# Designing a minibinder for a PadR family transcriptional regulator

The target was a PadR family transcriptional regulator from Bacteroidota.

Target sequence: MDKEYISNWTSQLKKGVLPYIILKLLNNEAYYGYELIKEIKNVLNTGVTDGTLYPILNRMHKDGLLRFEWVEQGSGIPRKYYYLTDSGKDTLVSMSDVWSVLSRSIKQI

Starting binder sequence: MSEEEKEEKEELEEEAKEEIKELGKLFKEFEESGMDPKLLEELEEALIEAVYDVKFFDELDPEDLKQILKNLKKYIKFFKKKLKKKKEEQ

Predicted complex (target, then binder):
Amino acid sequence: MDKEYISNWTSQLKKGVLPYIILKLLNNEAYYGYELIKEIKNVLNTGVTDGTLYPILNRMHKDGLLRFEWVEQGSGIPRKYYYLTDSGKDTLVSMSDVWSVLSRSIKQI
Amino acid sequence: MSEEEKEEKEELEEEAKEEIKELGKLFKEFEESGMDPKLLEELEEALIEAVYDVKFFDELDPEDLKQILKNLKKYIKFFKKKLKKKKEEQ
């Protein structure tokens, strides 16, 4: 099996589903960017770079799916926290429906 | 976008680039000062975040840019305070 083919396919797949993963994570609680990187690594059992994550977060914010604010923690470090908007919640529902249909369709082949 | 809005946006971008240089200097000073590794990591994360905020500056409204610039200055003030406190402890 060509490991390069699978690696490339997996990379493309992850980039396609990252917005969906981000919405699901933010539906549970707010995160700052570094926490998102760590949590996505936990979920996917592989990493995501800042060079991949931050452009996606910025696009999602521009599209109205996320908002952010700086929150000072008890540690004293202010952090840029991302929150799911109402539009983001609606989009998450739609993405979940699309994912369910796709998953079921593939399974029935 | 109006000519006034375009000119304002360019001024905000230029100012943000200057603040990024300052944050980079703070990162280097943190490394040289022997700051706690966890705090150095947090500054590095802040620097990376700021770089991407500025990289996408052109895609934002001037009001969003003003807010990002304001918060970037808050980062710099915060980390400068931490550096000053560390040097006073030495």

None of these binders was made or assayed, so every structure and binding effect below is a prediction.

1. The swap D53I was computed to be unfavorable. In the parent sequence, D53 on the binder's second helix formed a salt bridge with the target's K80. Isoleucine has no charge to offer a lysine, which may explain the loss, but the variant could not be placed reliably on the target and its contacts were unknown.

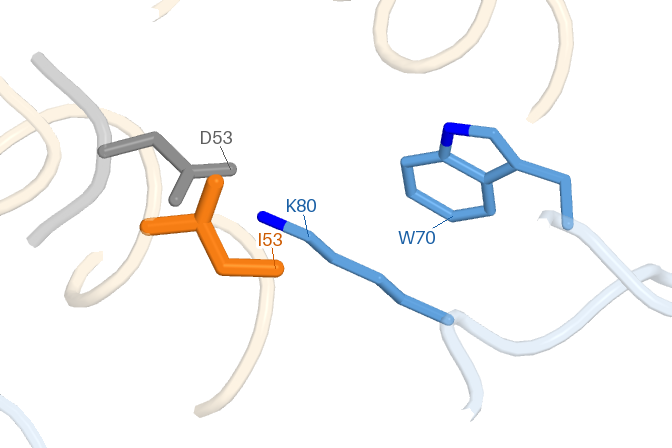
The binder's D53I near target W70 and K80, with the old side chain in gray, the new one in orange and target residues in blue. Dashes in these pictures mark polar contacts in a single prediction; some don't hold up in repeat predictions, and the text doesn't count them.

2. With E45R, E49D and Y52D together, computed binding went down sharply. Binder E45 had touched target Y34 and paired with R79, E49 had grazed Y54 and K80, and Y52 had covered D50, G51 and Y54. No dependable complex emerged. Arginine near target R79 and aspartate near target D50 could both bring like charges together, though neither swap was tried alone.

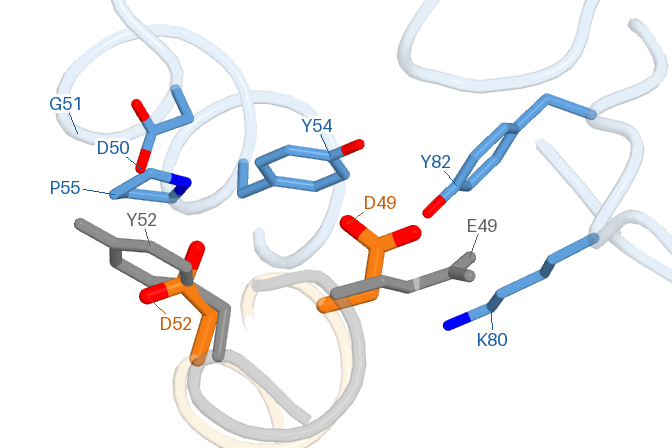
Y52D and E49D overlaid on the parent's pose, with target D50, G51, Y54, P55, K80 and Y82.

3. Combining Y52A, F56Y and F79Y left computed binding about the same, and the parent sequence stayed. The small A52 kept only target Y54. Binder Y56 spread over D50, G51, Y54 and P55 and hydrogen-bonded to the G51 backbone, perhaps making up for the missing ring. On the third helix, Y79 lost the hold that phenylalanine had on target I77.

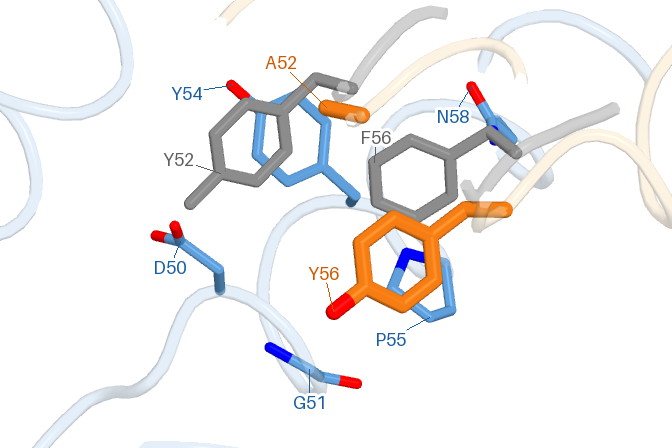
F56Y and Y52A, with the old binder overlaid on the new pose, near target D50, G51, Y54, P55 and N58.

4. The set E42K, E45I and E59R was computed to be strongly unfavorable. Binder E42 and E45 had sat by target R79, while E59 had hydrogen-bonded to N58 and touched K62. The variant's placement was uncertain, but trading three acids for two bases and a hydrocarbon plausibly suited these positive patches poorly.

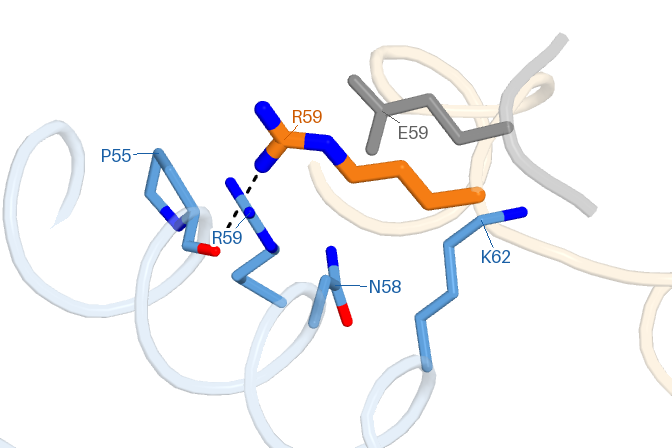
E59R with target P55, N58, R59 and K62.

5. E45Q alone made little difference to computed binding and was not kept. Glutamine gave up the salt bridge to target R79, stayed against Y34 and added a hydrogen bond to Y54. Binder I48 also gained contact with Y54. The charge at position 45 therefore seemed replaceable when other contacts could form.

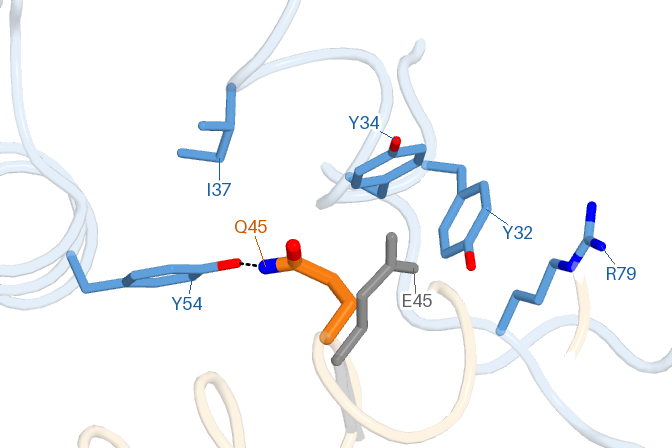
E45Q with target Y32, Y34, I37, Y54 and R79.

6. Computed binding went up with A46L. Alanine at this spot on the binder's second helix had made no lasting contact, whereas leucine reached target R79. Arginine has a hydrocarbon stretch beneath its charged tip, and covering some of it probably supplied the gain. This variant became the parent sequence.

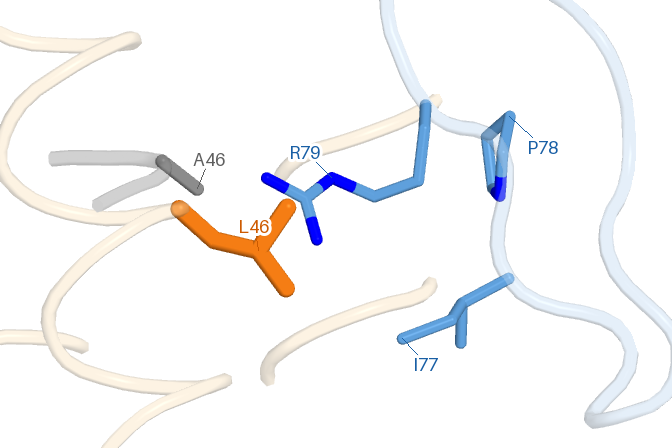
A46L with target I77, P78 and R79.

7. The swap E45W was computed to be roughly neutral, so glutamate stayed. Tryptophan lay against target Y32, G33, Y34, I37 and Y54, and binder E42 took over the salt bridge to R79. However, binder L46 lost R79, and binder L60 and D64 lost target F68. The broader contact seemed to be offset elsewhere.

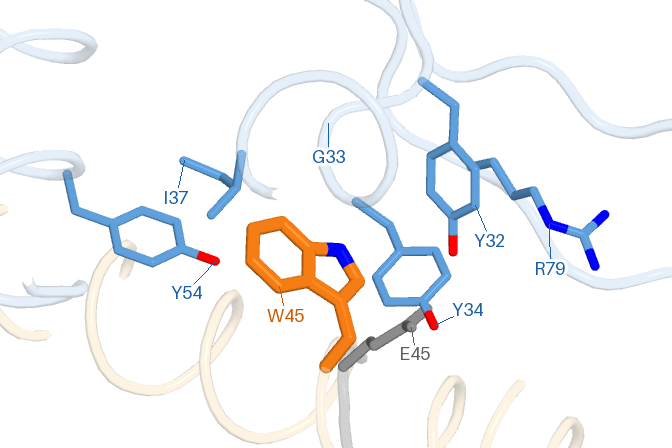
E45W with target Y32, G33, Y34, I37, Y54 and R79.

8. A variant carrying I48S, D53Y and F56H showed a large drop in computed binding. Binder I48 had brushed target D50 and Y54, D53 had paired with K80, and F56 had rested on Y54, P55 and N58. Losing a charge pair and two hydrophobic side chains could account for it, but no trustworthy structure was available to separate the effects.

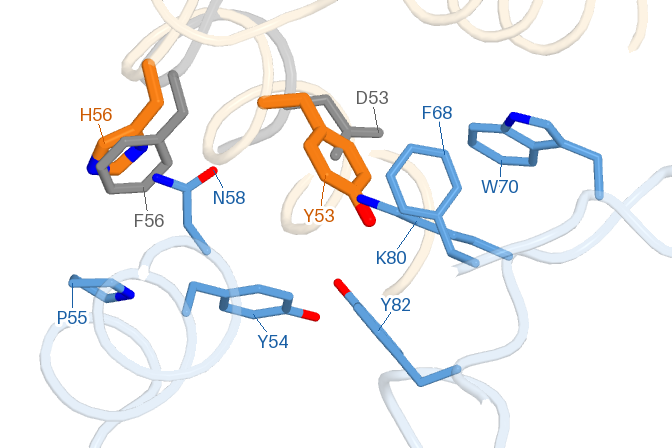
F56H and D53Y overlaid on the parent's pose, with target Y54, P55, N58, F68, W70, K80 and Y82.

9. Together, E59L, D64E and I68Y were computed to be favorable, and all three were carried forward. Binder L59 still touched target K62 but gave up the salt bridge to it and the hydrogen bond to N58. E64 lost aspartate's contact with target F68, and binder Y68 met W70 as isoleucine had. An aromatic ring might suit that tryptophan better, but the contacts did not clearly explain the gain.

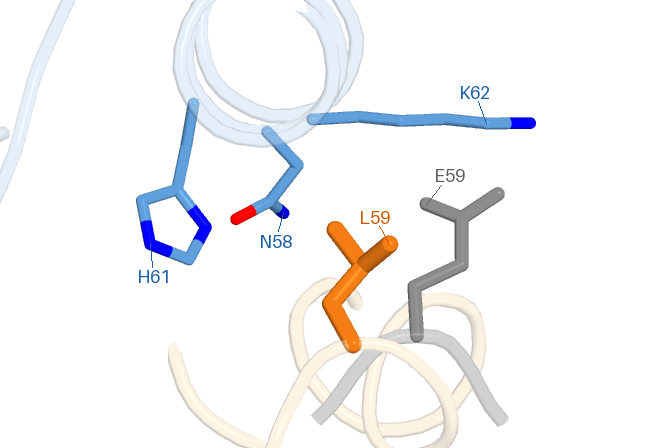
E59L with target N58, H61 and K62.

10. L60F raised computed binding and joined the parent sequence. In the loop between the binder's second and third helices, leucine had already touched target F68, and phenylalanine kept that partner with a larger, flatter surface. Binder E64 now touched F68 and hydrogen-bonded to H61, while Y75 reached W70. The ring may have helped seat the third helix against the target's strands.

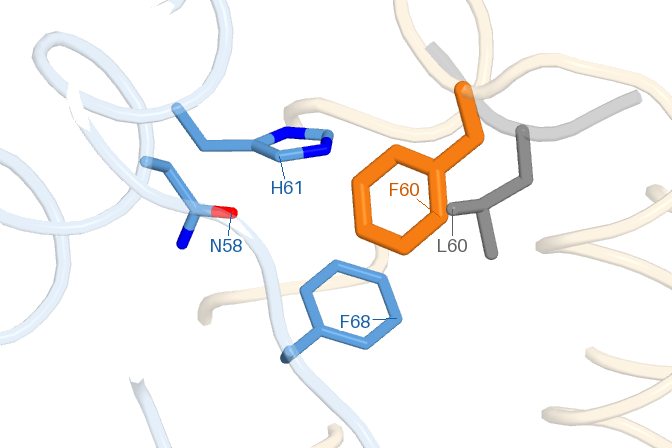
L60F with target N58, H61 and F68.

11. Computed binding fell steeply with E45M, E49D and F79Y. Binder M45 kept target Y34 without the R79 salt bridge, and Y79 again let go of I77. D49 moved against G33 and Y34, hydrogen-bonding to the Y34 backbone and to Y54. Meanwhile binder L46, I48 and Y52 lost target R79, D50 and P55, respectively. The new hydrogen bonds apparently could not make up for the lost contacts.

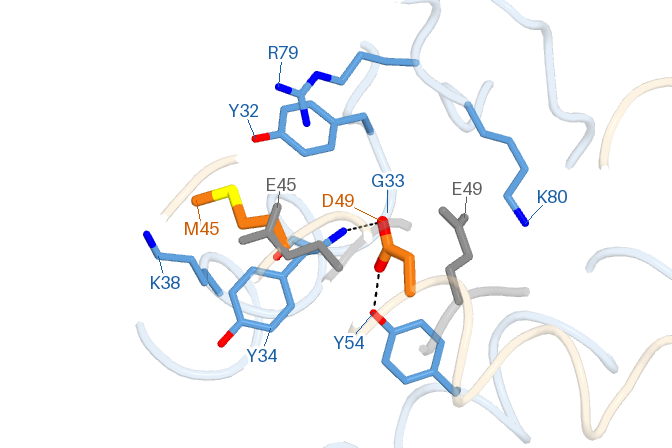
E49D and E45M with target Y32, G33, Y34, K38, Y54, R79 and K80.

12. E45P, E49W and F78L in combination were computed to be highly unfavorable. The original side chains had engaged target Y34 and R79, Y54, and I77, respectively, and the variant found no convincing binding position. Proline lacks the backbone NH that a helix needs, so it may have distorted the binder's second helix, although the other swaps could also have contributed.

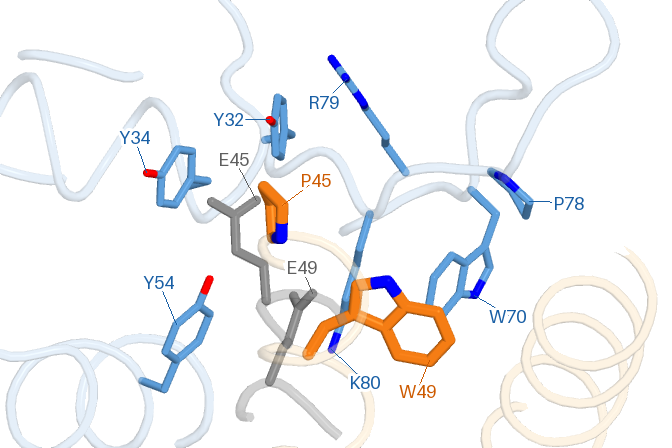
E49W and E45P with target Y32, Y34, Y54, W70, P78, R79 and K80.

13. When E45W came with D53S and F60T, computed binding went down by a wide margin. Binder W45 covered target Y32, G33 and Y34 and hydrogen-bonded to Y54, while L46 again lost R79. S53 kept neither the K80 salt bridge nor aspartate's hydrogen bond to N58, and T60 lost target F68. Since E45W alone had been neutral in an earlier parent, the two smaller side chains were the likelier cause.

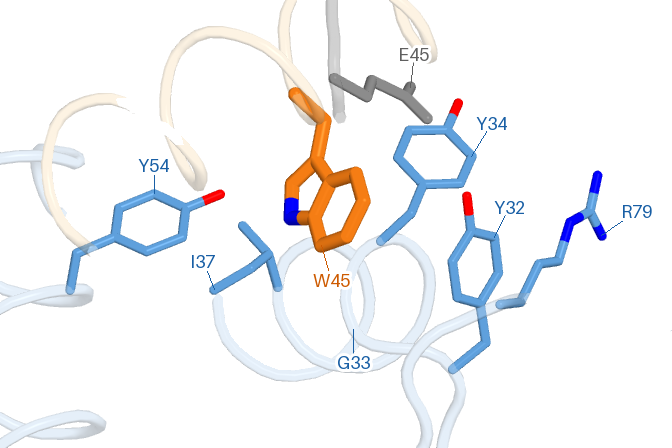
E45W with target Y32, G33, Y34, I37, Y54 and R79.

14. The swaps E49P, F56H and F78L lowered computed binding greatly. Binder E49 had lain against target Y54, F56 against P55 and N58, and F78 against I77. The new complex was too uncertain to interpret. A mid-helix proline and the loss of two phenylalanines were all plausible liabilities.

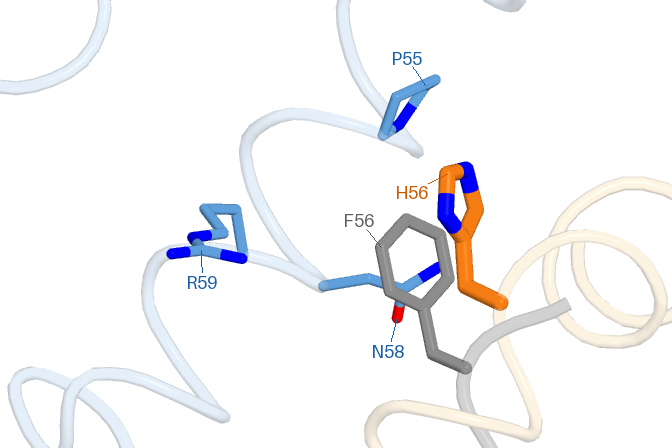
F56H with target P55, N58 and R59.

15. With E42S, E64R and Y75H, the computed effect was markedly unfavorable. Binder E42 had only skimmed target I77 and R79, but E64 had engaged H61 and F68. Y75 had nestled among target W70, I77 and P78, hydrogen-bonding to the P78 backbone. A shorter histidine might not span that site, and arginine reversed the charge beside H61, though the unreliable model left both ideas unconfirmed.

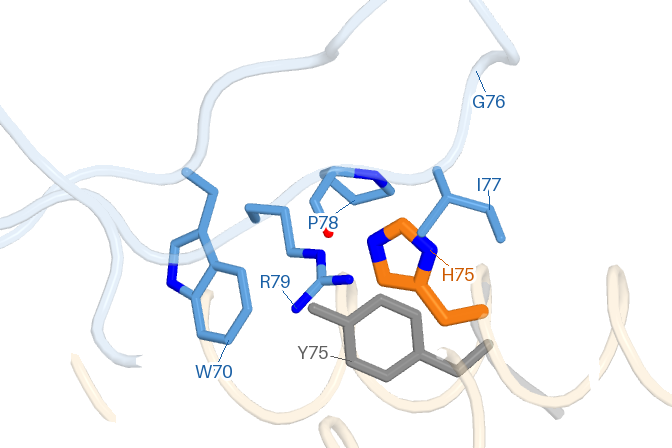
Y75H overlaid on the parent's pose, with target W70, G76, I77, P78 and R79.

16. N71Q was computed to be unfavorable. On the binder's third helix, glutamine touched target W70 and P78 just as asparagine had, and binder E49 even gained a hydrogen bond to target Y82. These contacts offered no explanation for the decline.

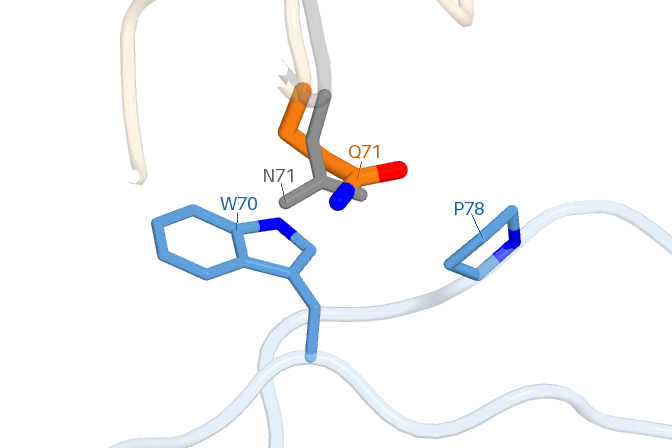
N71Q with target W70 and P78.

17. Computed binding rose with K17T, E42D and L59D, and the variant became the parent sequence. Position 17, on the binder's first helix, had no steady target contact before or after. D42 settled against target I77 and formed a salt bridge with R79, both of which glutamate had only grazed. D59 kept the contact with target K62 and restored a salt bridge to it, and binder E49 hydrogen-bonded to Y82. The charge pairs were a likely source of the gain, though no swap was isolated.

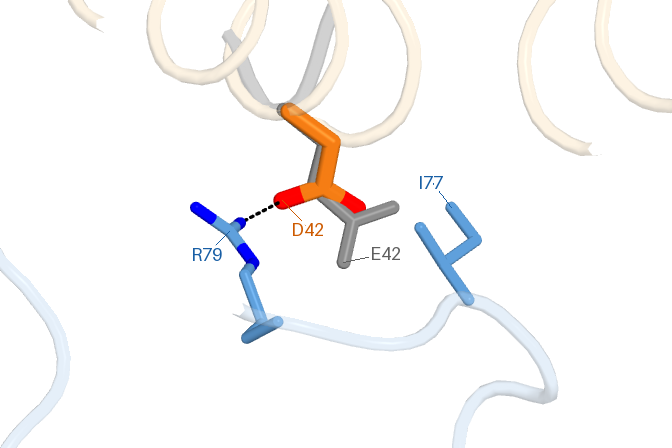
E42D with target I77 and R79.

18. E49Q, Y75I and F78Y produced no appreciable change in computed binding and were left behind. Binder Q49 touched target Y54 and K80 but lost the hydrogen bond to Y82. I75 retained only the side-chain contact with P78, and binder Y78 stayed against I77. Binder N71 regained target P78. Tyrosine at 75 thus appeared dispensable, at least in this company.

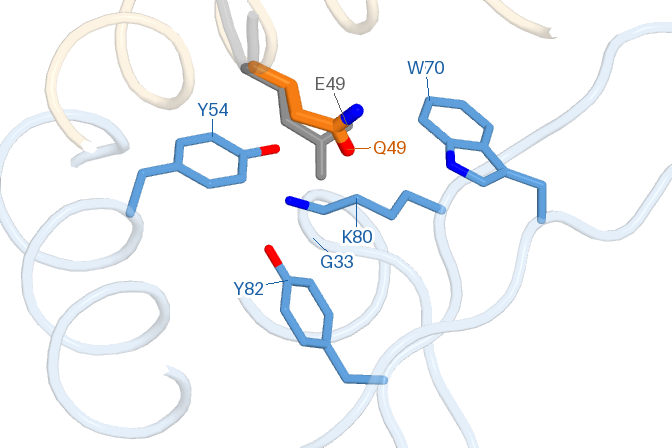
E49Q with target G33, Y54, W70, K80 and Y82.

19. Tried in the updated parent sequence, N71Q was computed to be about neutral and was not adopted. Either amide rested on target W70. Binder E49 traded its hydrogen bond to Y82 for contact with K80, and binder K38 came close to the like-charged target R79. The extra length of glutamine had brought no predicted benefit in either background.

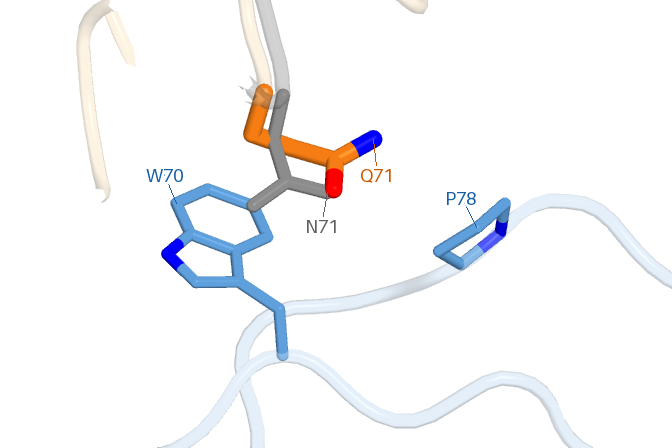
N71Q with target W70 and P78.

The best design was variant 17, which differed from the start by K17T, E42D, A46L, E59D, L60F, D64E and I68Y. Its computed binding was far better than that of the starting binder, and its interface was modelled with confidence.

Final binder sequence: MSEEEKEEKEELEEEATEEIKELGKLFKEFEESGMDPKLLEDLEELLIEAVYDVKFFDDFDPEELKQYLKNLKKYIKFFKKKLKKKKEEQ

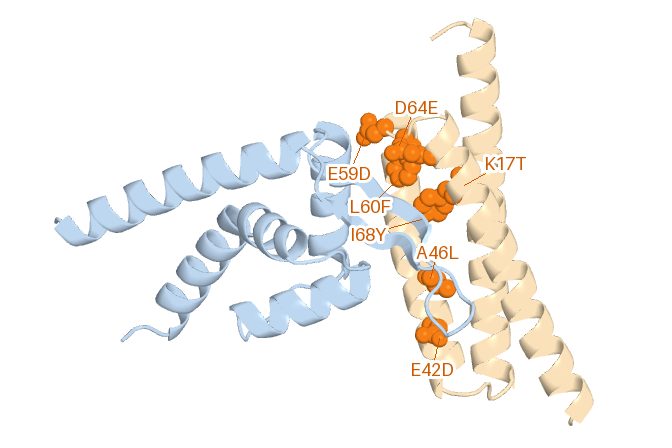
The whole final complex, with the target in pale blue, the binder in pale orange and side chains that differ from the start as orange spheres.

For this target, the predictions favored acids facing the basic residues: binder D42 and E45 at R79, D53 at K80, and D59 at K62. Aspartate at 53 had the most direct support, since every variant that replaced it fared worse. Position 45 also accepted glutamine or tryptophan, and leucine at 59 was part of an improved variant. Binder E49 and E64 added hydrogen bonds to target Y82 and H61.

Between those charges, the models favored hydrophobic and aromatic surface. The clearest gains, each from a single swap, were leucine at binder position 46 against target R79 and phenylalanine at 60 against target F68. Binder I48, Y52 and F56 covered the target helix from D50 to N58. On the third helix, binder Y68, N71 and Y75 met target W70, while F78 and F79 met I77.

The predictions argued against prolines in the second helix, positive charges in place of the interface acids, histidine at 56 or 75, and small polar residues at 53 and 60. Those warnings all came from combined swaps, so they cast suspicion on each change without establishing its individual cost.